# Mutating a minibinder against a response regulator receiver domain

A lone tryptophan stood on a helix of the target, a response regulator receiver domain-containing protein from Pleomorphomonadaceae. The site took in that helix, with its mix of nonpolar and acidic side chains, and the neighbouring strand and loops.

Target sequence: MTLRNILIVEDDPIFAMDLADMAWEAGCTPIGPAHCLQGALELASRHPIDLAVIDVNLSDGRTGLAVARLVQEQYGVRTIVLSGELPDPSALKAHEHVFVRKPVPPHVIREILAARPVDPDHAAAA

Starting minibinder, 67 residues: PTQEEILRTPEGRRNYRRFVRRAERAMSDPKAREKYPFFSDETWAMARERMEEMKAAARRVEGERAA

All structures and all gains or losses in binding were computed, and none was checked by experiment. Each mutant was made from, and compared with, the baseline, meaning the best design up to that point.

## Tyr36→Met

Predicted binding was far weaker with Tyr36→Met. The tyrosine, in a binder loop, had rested against target Met17, Ala20 and Asp21 and hydrogen-bonded to Asp21. Methionine offered neither ring nor hydroxyl, which may be why the mutant could not be placed reliably on the target.

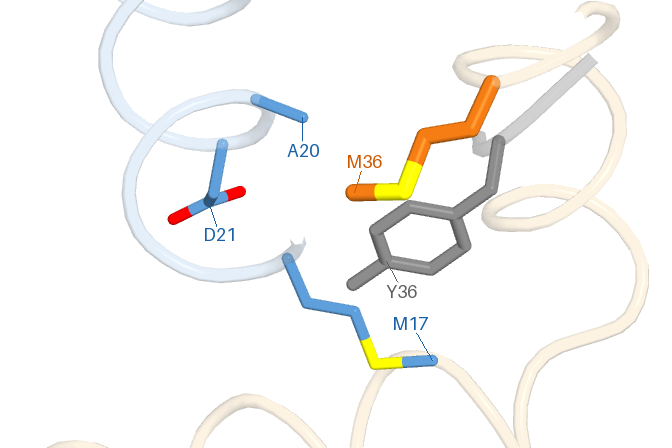
Binder Tyr36→Met, with the old side chain in gray, the new one in orange, and target Met17, Ala20 and Asp21 in blue. The close-ups each come from a single predicted structure, whose polar contacts are dashed; the text goes by what most predictions agree on, which may be fewer bonds.

## Glu42→Arg/Met46→Glu

Glu42→Arg/Met46→Glu, in binder helix 4, underperformed in silico. Arg42 kept the contact with target His35 and added a hydrogen bond, but Glu46 only grazed target Asp11 and His35, where methionine had packed. An acid near Asp11 was plausibly unfavourable, though neither mutation was tested alone.

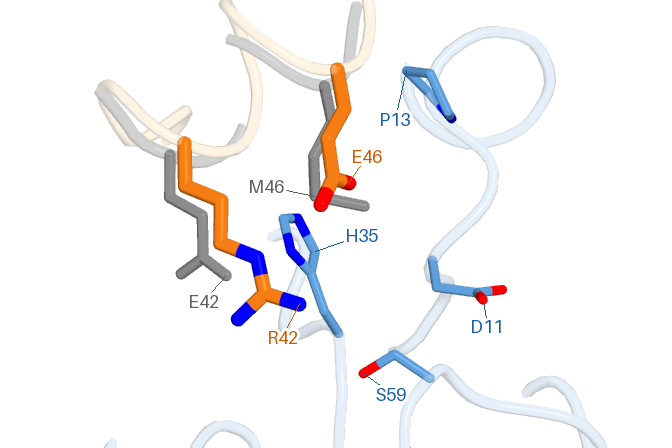
Binder Glu42→Arg/Met46→Glu with target Asp11, Pro13, His35 and Ser59.

## Phe39→Lys

Phe39→Lys was predicted to be very harmful. The binder's loop phenylalanine had lain against target Ala16, Met17 and Pro33, and with lysine no dependable binding mode emerged. This nonpolar patch was probably a poor home for a charge.

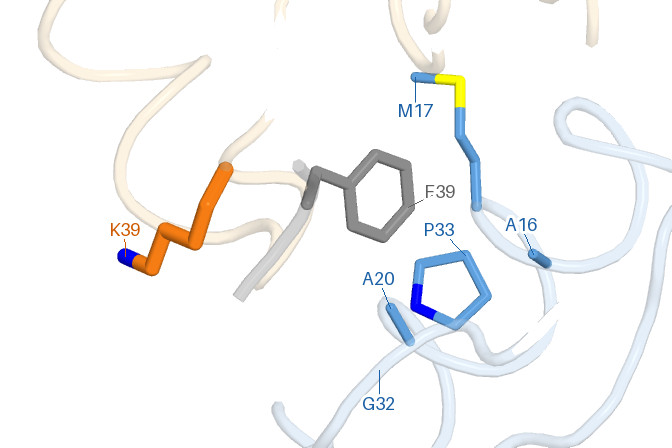
Binder Phe39→Lys with target Ala16, Met17, Ala20, Gly32 and Pro33.

## Tyr36→Thr

The Tyr36→Thr mutant was a much poorer predicted binder, and its position on the target was uncertain. Threonine had a hydroxyl, but was presumably too short to reach target Asp21 or cover Met17 and Ala20 as tyrosine had.

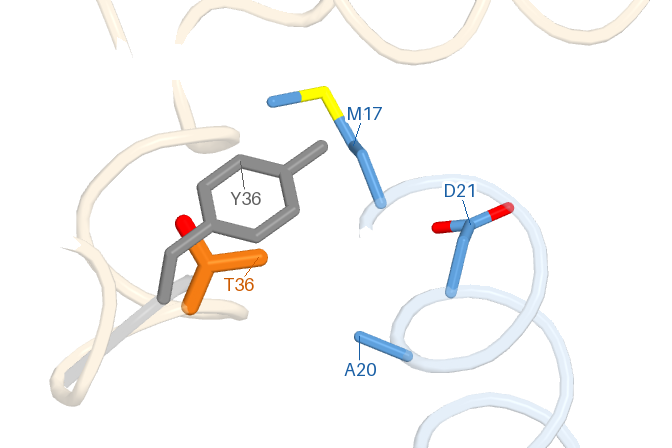
Binder Tyr36→Thr beside target Met17, Ala20 and Asp21.

## Arg22→Asp/Phe38→Trp

With Arg22→Asp/Phe38→Trp, the modelled interface deteriorated sharply, leaving no trustworthy complex. Arg22, in binder helix 2, had formed salt bridges with target Asp18 and Asp21, while the binder's loop residue Phe38 had met target Ile31, Gly32 and His47. Repulsion between acids, the bulk of tryptophan, or both could have been responsible.

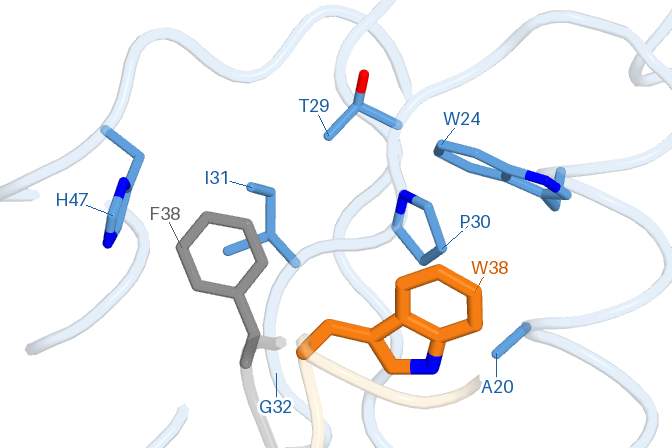
Binder Phe38→Trp with target residues including Trp24, Thr29, Ile31, Gly32 and His47.

## Arg22→Trp/Met46→Asn

Arg22→Trp/Met46→Asn weakened predicted binding. Binder Trp22 leaned on target Met17 but gave up the salt bridges, and Asn46 merely brushed target Asp11 and Pro13. At target His35, binder Glu42 gained a hydrogen bond while positions 43 and 46 lost their packing. Losses on either helix might have accounted for the decline.

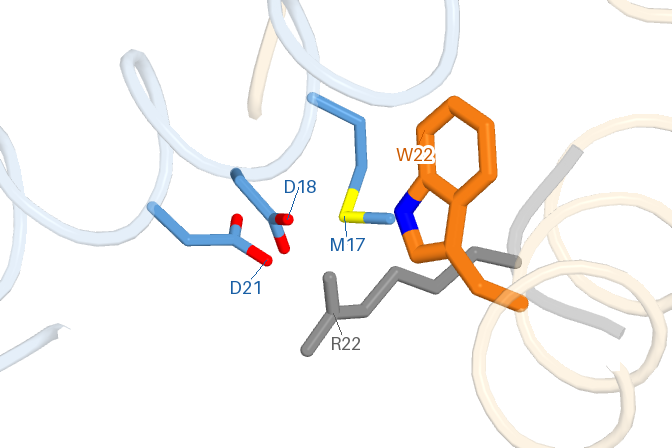
Binder Arg22→Trp with target Met17, Asp18 and Asp21.

## Met54→Ile

Met54→Ile, in binder helix 4, improved the modelled interface, and this mutant replaced the starting design as the baseline. Isoleucine hardly reached target Ile14, where methionine had packed, but binder Tyr16 now settled against that residue. The shorter side chain may have let its surroundings repack, though its own contacts did not explain the gain.

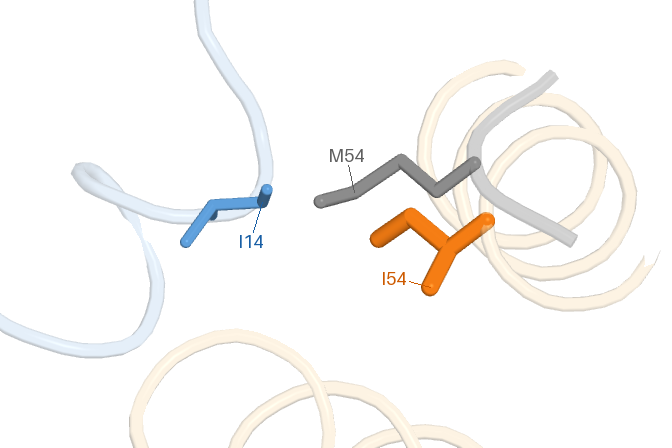
Binder Met54→Ile beside target Ile14.

## Ala23→His/Lys35→Tyr

Ala23→His/Lys35→Tyr underperformed by a wide margin in silico. His23, in binder helix 2, skimmed target Met17 just as alanine had. In the binder loop, Tyr35 kept the backbone hydrogen bond to target Trp24 and packed against it, but lost lysine's salt bridge to target Asp21. Binder Ala47 also gained contact with target Pro13. These shifts did not clearly explain so large a drop, and neither mutation could be singled out.

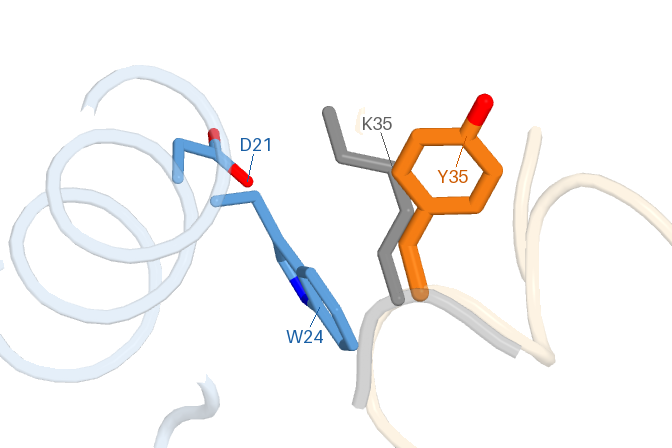
Binder Lys35→Tyr with target Asp21 and Trp24.

## Tyr36→Asn

With Tyr36→Asn, predicted binding was much weaker and no bound arrangement was convincing. Asparagine could donate a hydrogen bond but, like methionine and threonine, lacked a ring. Together these mutants suggested that the surface formed by target Met17, Ala20 and Asp21 suited tyrosine's combination of a broad face and a polar tip.

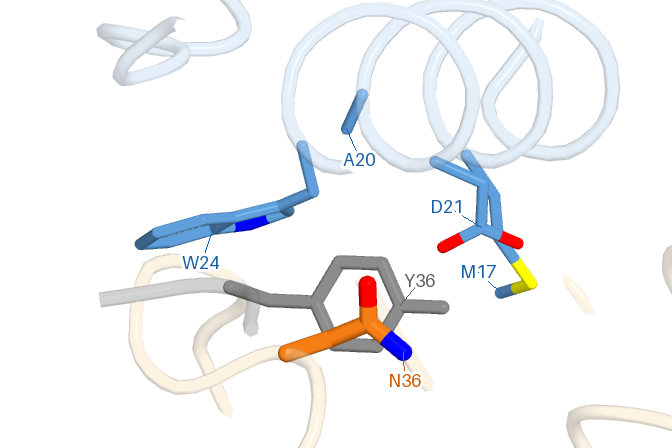
Binder Tyr36→Asn with target Met17, Ala20, Asp21 and Trp24.

## Pro37→Ala/Phe39→Met

The loop mutant Pro37→Ala/Phe39→Met was a far poorer predicted binder. Binder Ala37 lost proline's contact with target Trp24. Met39 still met target Met17 and Pro33 but no longer Ala16 or Gly32, and binder Phe38 came away from target His47. A flexible chain may have filled the patch less well than a ring, although removing proline could also have loosened the loop.

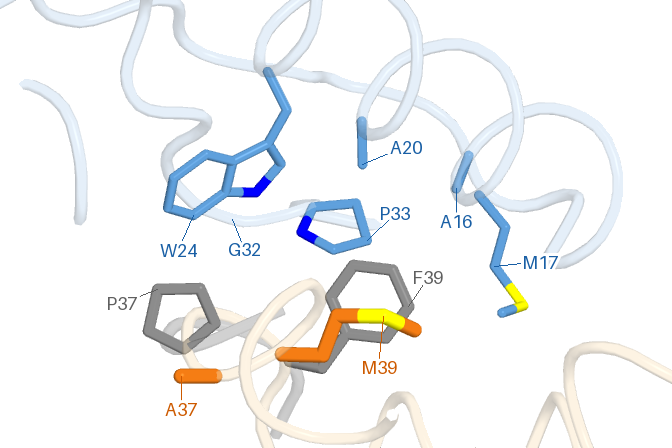
Binder Pro37→Ala/Phe39→Met with target Ala16, Met17, Ala20, Trp24, Gly32 and Pro33.

## Phe19→Ser

Phe19→Ser, in binder helix 2, was predicted to be harmful. Phenylalanine had covered target Pro13, Ile14 and Met17, whereas serine scarcely reached target Ile14 and Asp18. Binder Arg22, Ala23 and Ala47 picked up contacts as Tyr16, Glu42 and Met46 lost others. Serine was probably too small to cover this end of the target helix.

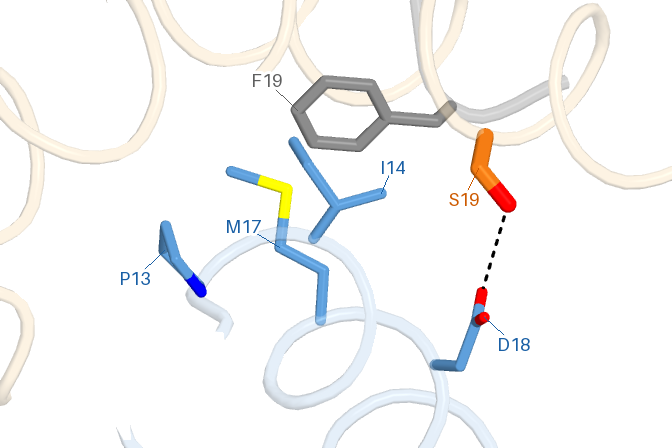
Binder Phe19→Ser with target Pro13, Ile14, Met17 and Asp18.

## Ala47→Phe

With Ala47→Phe, in binder helix 4, the modelled interface deteriorated. The ring packed against target Pro13 and Met17, where alanine had only grazed Pro13. However, binder Lys35 and Pro37 lost their hold on target Trp24, and binder Phe38 exchanged target Gly32 for Thr29. Extra bulk in one place may have levered the loop out of position in another.

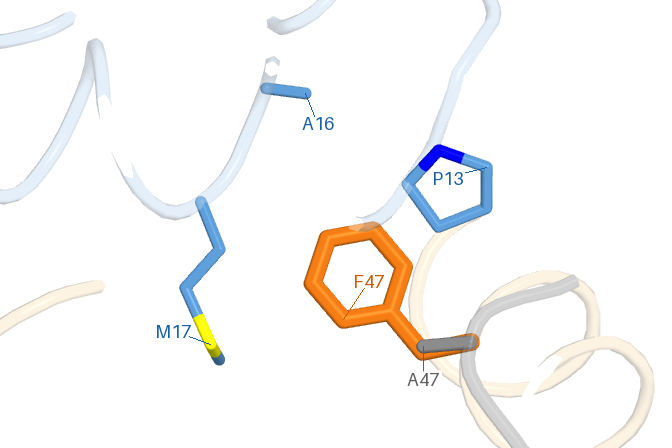
Binder Ala47→Phe beside target Pro13, Ala16 and Met17.

## Arg22→Lys

Arg22→Lys was predicted to be harmless, performing about as well as the baseline, and was not kept. Lysine lost arginine's contact with target Met17 but preserved the salt bridges to target Asp18 and Asp21. Positive charge therefore seemed the main requirement, consistent with the poorer double mutants carrying aspartate or tryptophan here.

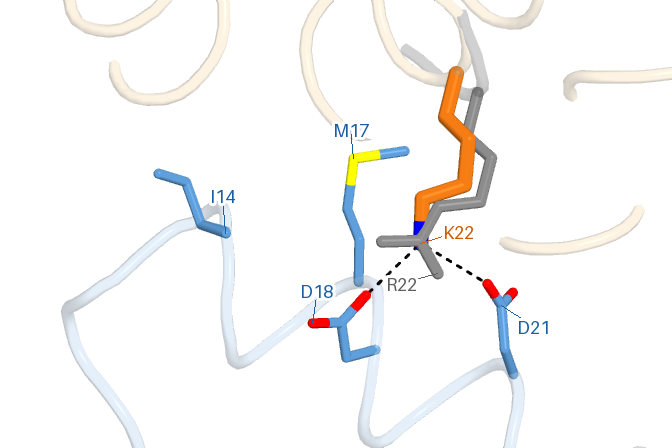
Binder Arg22→Lys with target Ile14, Met17, Asp18 and Asp21.

## Phe39→Val

Phe39→Val made predicted binding far weaker. Phenylalanine had spanned target Ala16, Met17, Gly32 and Pro33, but with valine the binder found no reliable position on the target. Valine was nonpolar yet probably too short to fill this patch. Taken with the lysine and methionine mutants, this pointed to a preference for a large, flat ring.

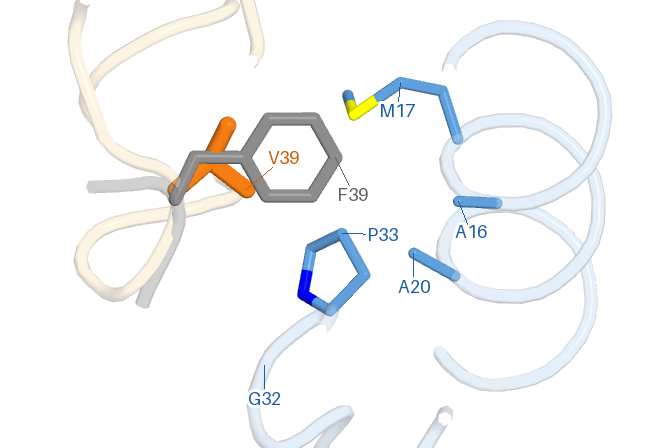
Binder Phe39→Val with target Ala16, Met17, Ala20, Gly32 and Pro33.

## Lys35→Pro

Lys35→Pro gave stronger predicted binding and joined Met54→Ile in the baseline. The salt bridge to target Asp21 and the backbone hydrogen bond to target Trp24 disappeared. Instead, binder Pro35 and Glu34 packed against Trp24, while binder Pro37 left it. Proline may have stiffened the loop in a way tyrosine could not, while offering the tryptophan a nonpolar surface. Loss of the salt bridge alone was thus an unlikely explanation for the Ala23→His/Lys35→Tyr result.

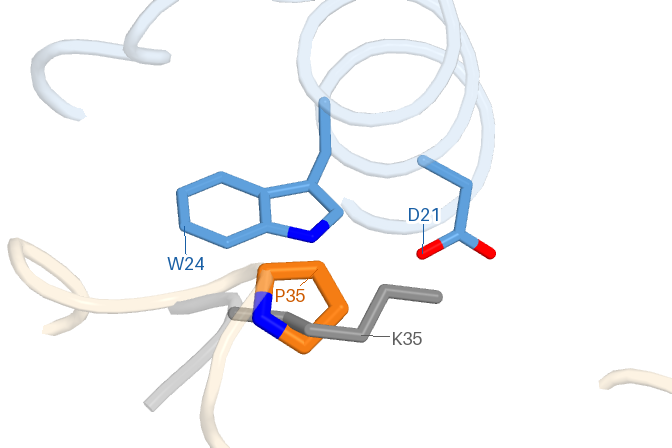
Binder Lys35→Pro with target Asp21 and Trp24.

## Phe19→Arg/Phe38→Tyr

Phe19→Arg/Phe38→Tyr outperformed the baseline in silico, and both mutations were kept. Arg19, in binder helix 2, stayed against target Ile14 and traded packing on target Met17 for a salt bridge to Asp18. In the binder loop, Tyr38 met target Thr29, Ile31, Gly32 and His47, as phenylalanine had.

Binder Arg22 gained a hydrogen bond to the backbone of target Ile14 and shifted its packing from Asp21 to Asp18, and binder Phe39 picked up target Ala16. Meanwhile, binder Tyr16 left target Ile14, and binder Arg18 lost its salt bridge to target Asp18. Unlike serine, arginine at position 19 may have been long enough to cover Ile14 while also pairing with the acid, but the gain could not be assigned to either mutation alone.

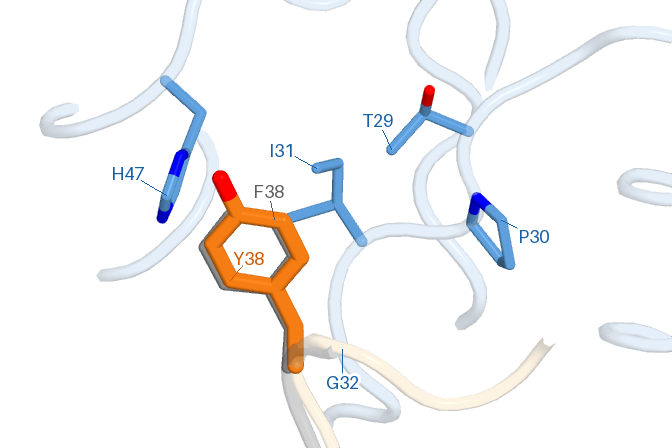
Binder Phe38→Tyr with target Thr29, Pro30, Ile31, Gly32 and His47.

## Phe19→Arg/Lys35→Pro/Phe38→Tyr/Met54→Ile

The best design overall carried these four mutations. It was a far better predicted binder than the starting design, and its interface was modelled with confidence.

Final sequence: PTQEEILRTPEGRRNYRRRVRRAERAMSDPKAREPYPYFSDETWAMARERMEEIKAAARRVEGERAA

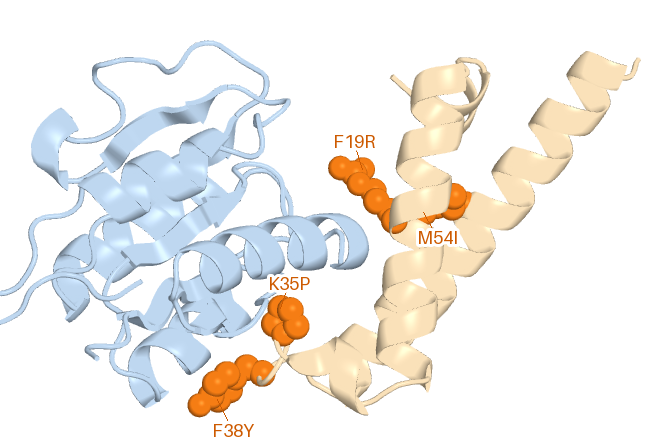
The whole final complex, with the target in pale blue, the binder in pale orange, and the side chains that differ from the start as orange spheres.

## What the predictions favoured

The predictions favoured an aromatic binder loop at the heart of the interface. Tyr36 lay over target Met17 and Ala20 and hydrogen-bonded to Asp21, Phe39 filled the patch at target Ala16, Met17 and Pro33, and phenylalanine or tyrosine at position 38 covered the target strand. At position 35, beside target Trp24, proline was preferred to lysine.

On binder helix 2, position 22 called for a positive charge facing target Asp18 and Asp21, and position 19 for a side chain large enough to reach target Ile14. On helix 4, isoleucine was preferred to methionine at position 54. Binder Thr43 and Met46 met target His35, and binder Arg50 paired with target Asp12, though none of these three was mutated on its own.

The clearest things to avoid were non-aromatic residues at binder positions 36 and 39, followed by a very small residue at 19 and a bulky ring at 47. Loss of the positive charge at 22 and polar replacements for Met46 also looked unfavourable, but that evidence came only from double mutants.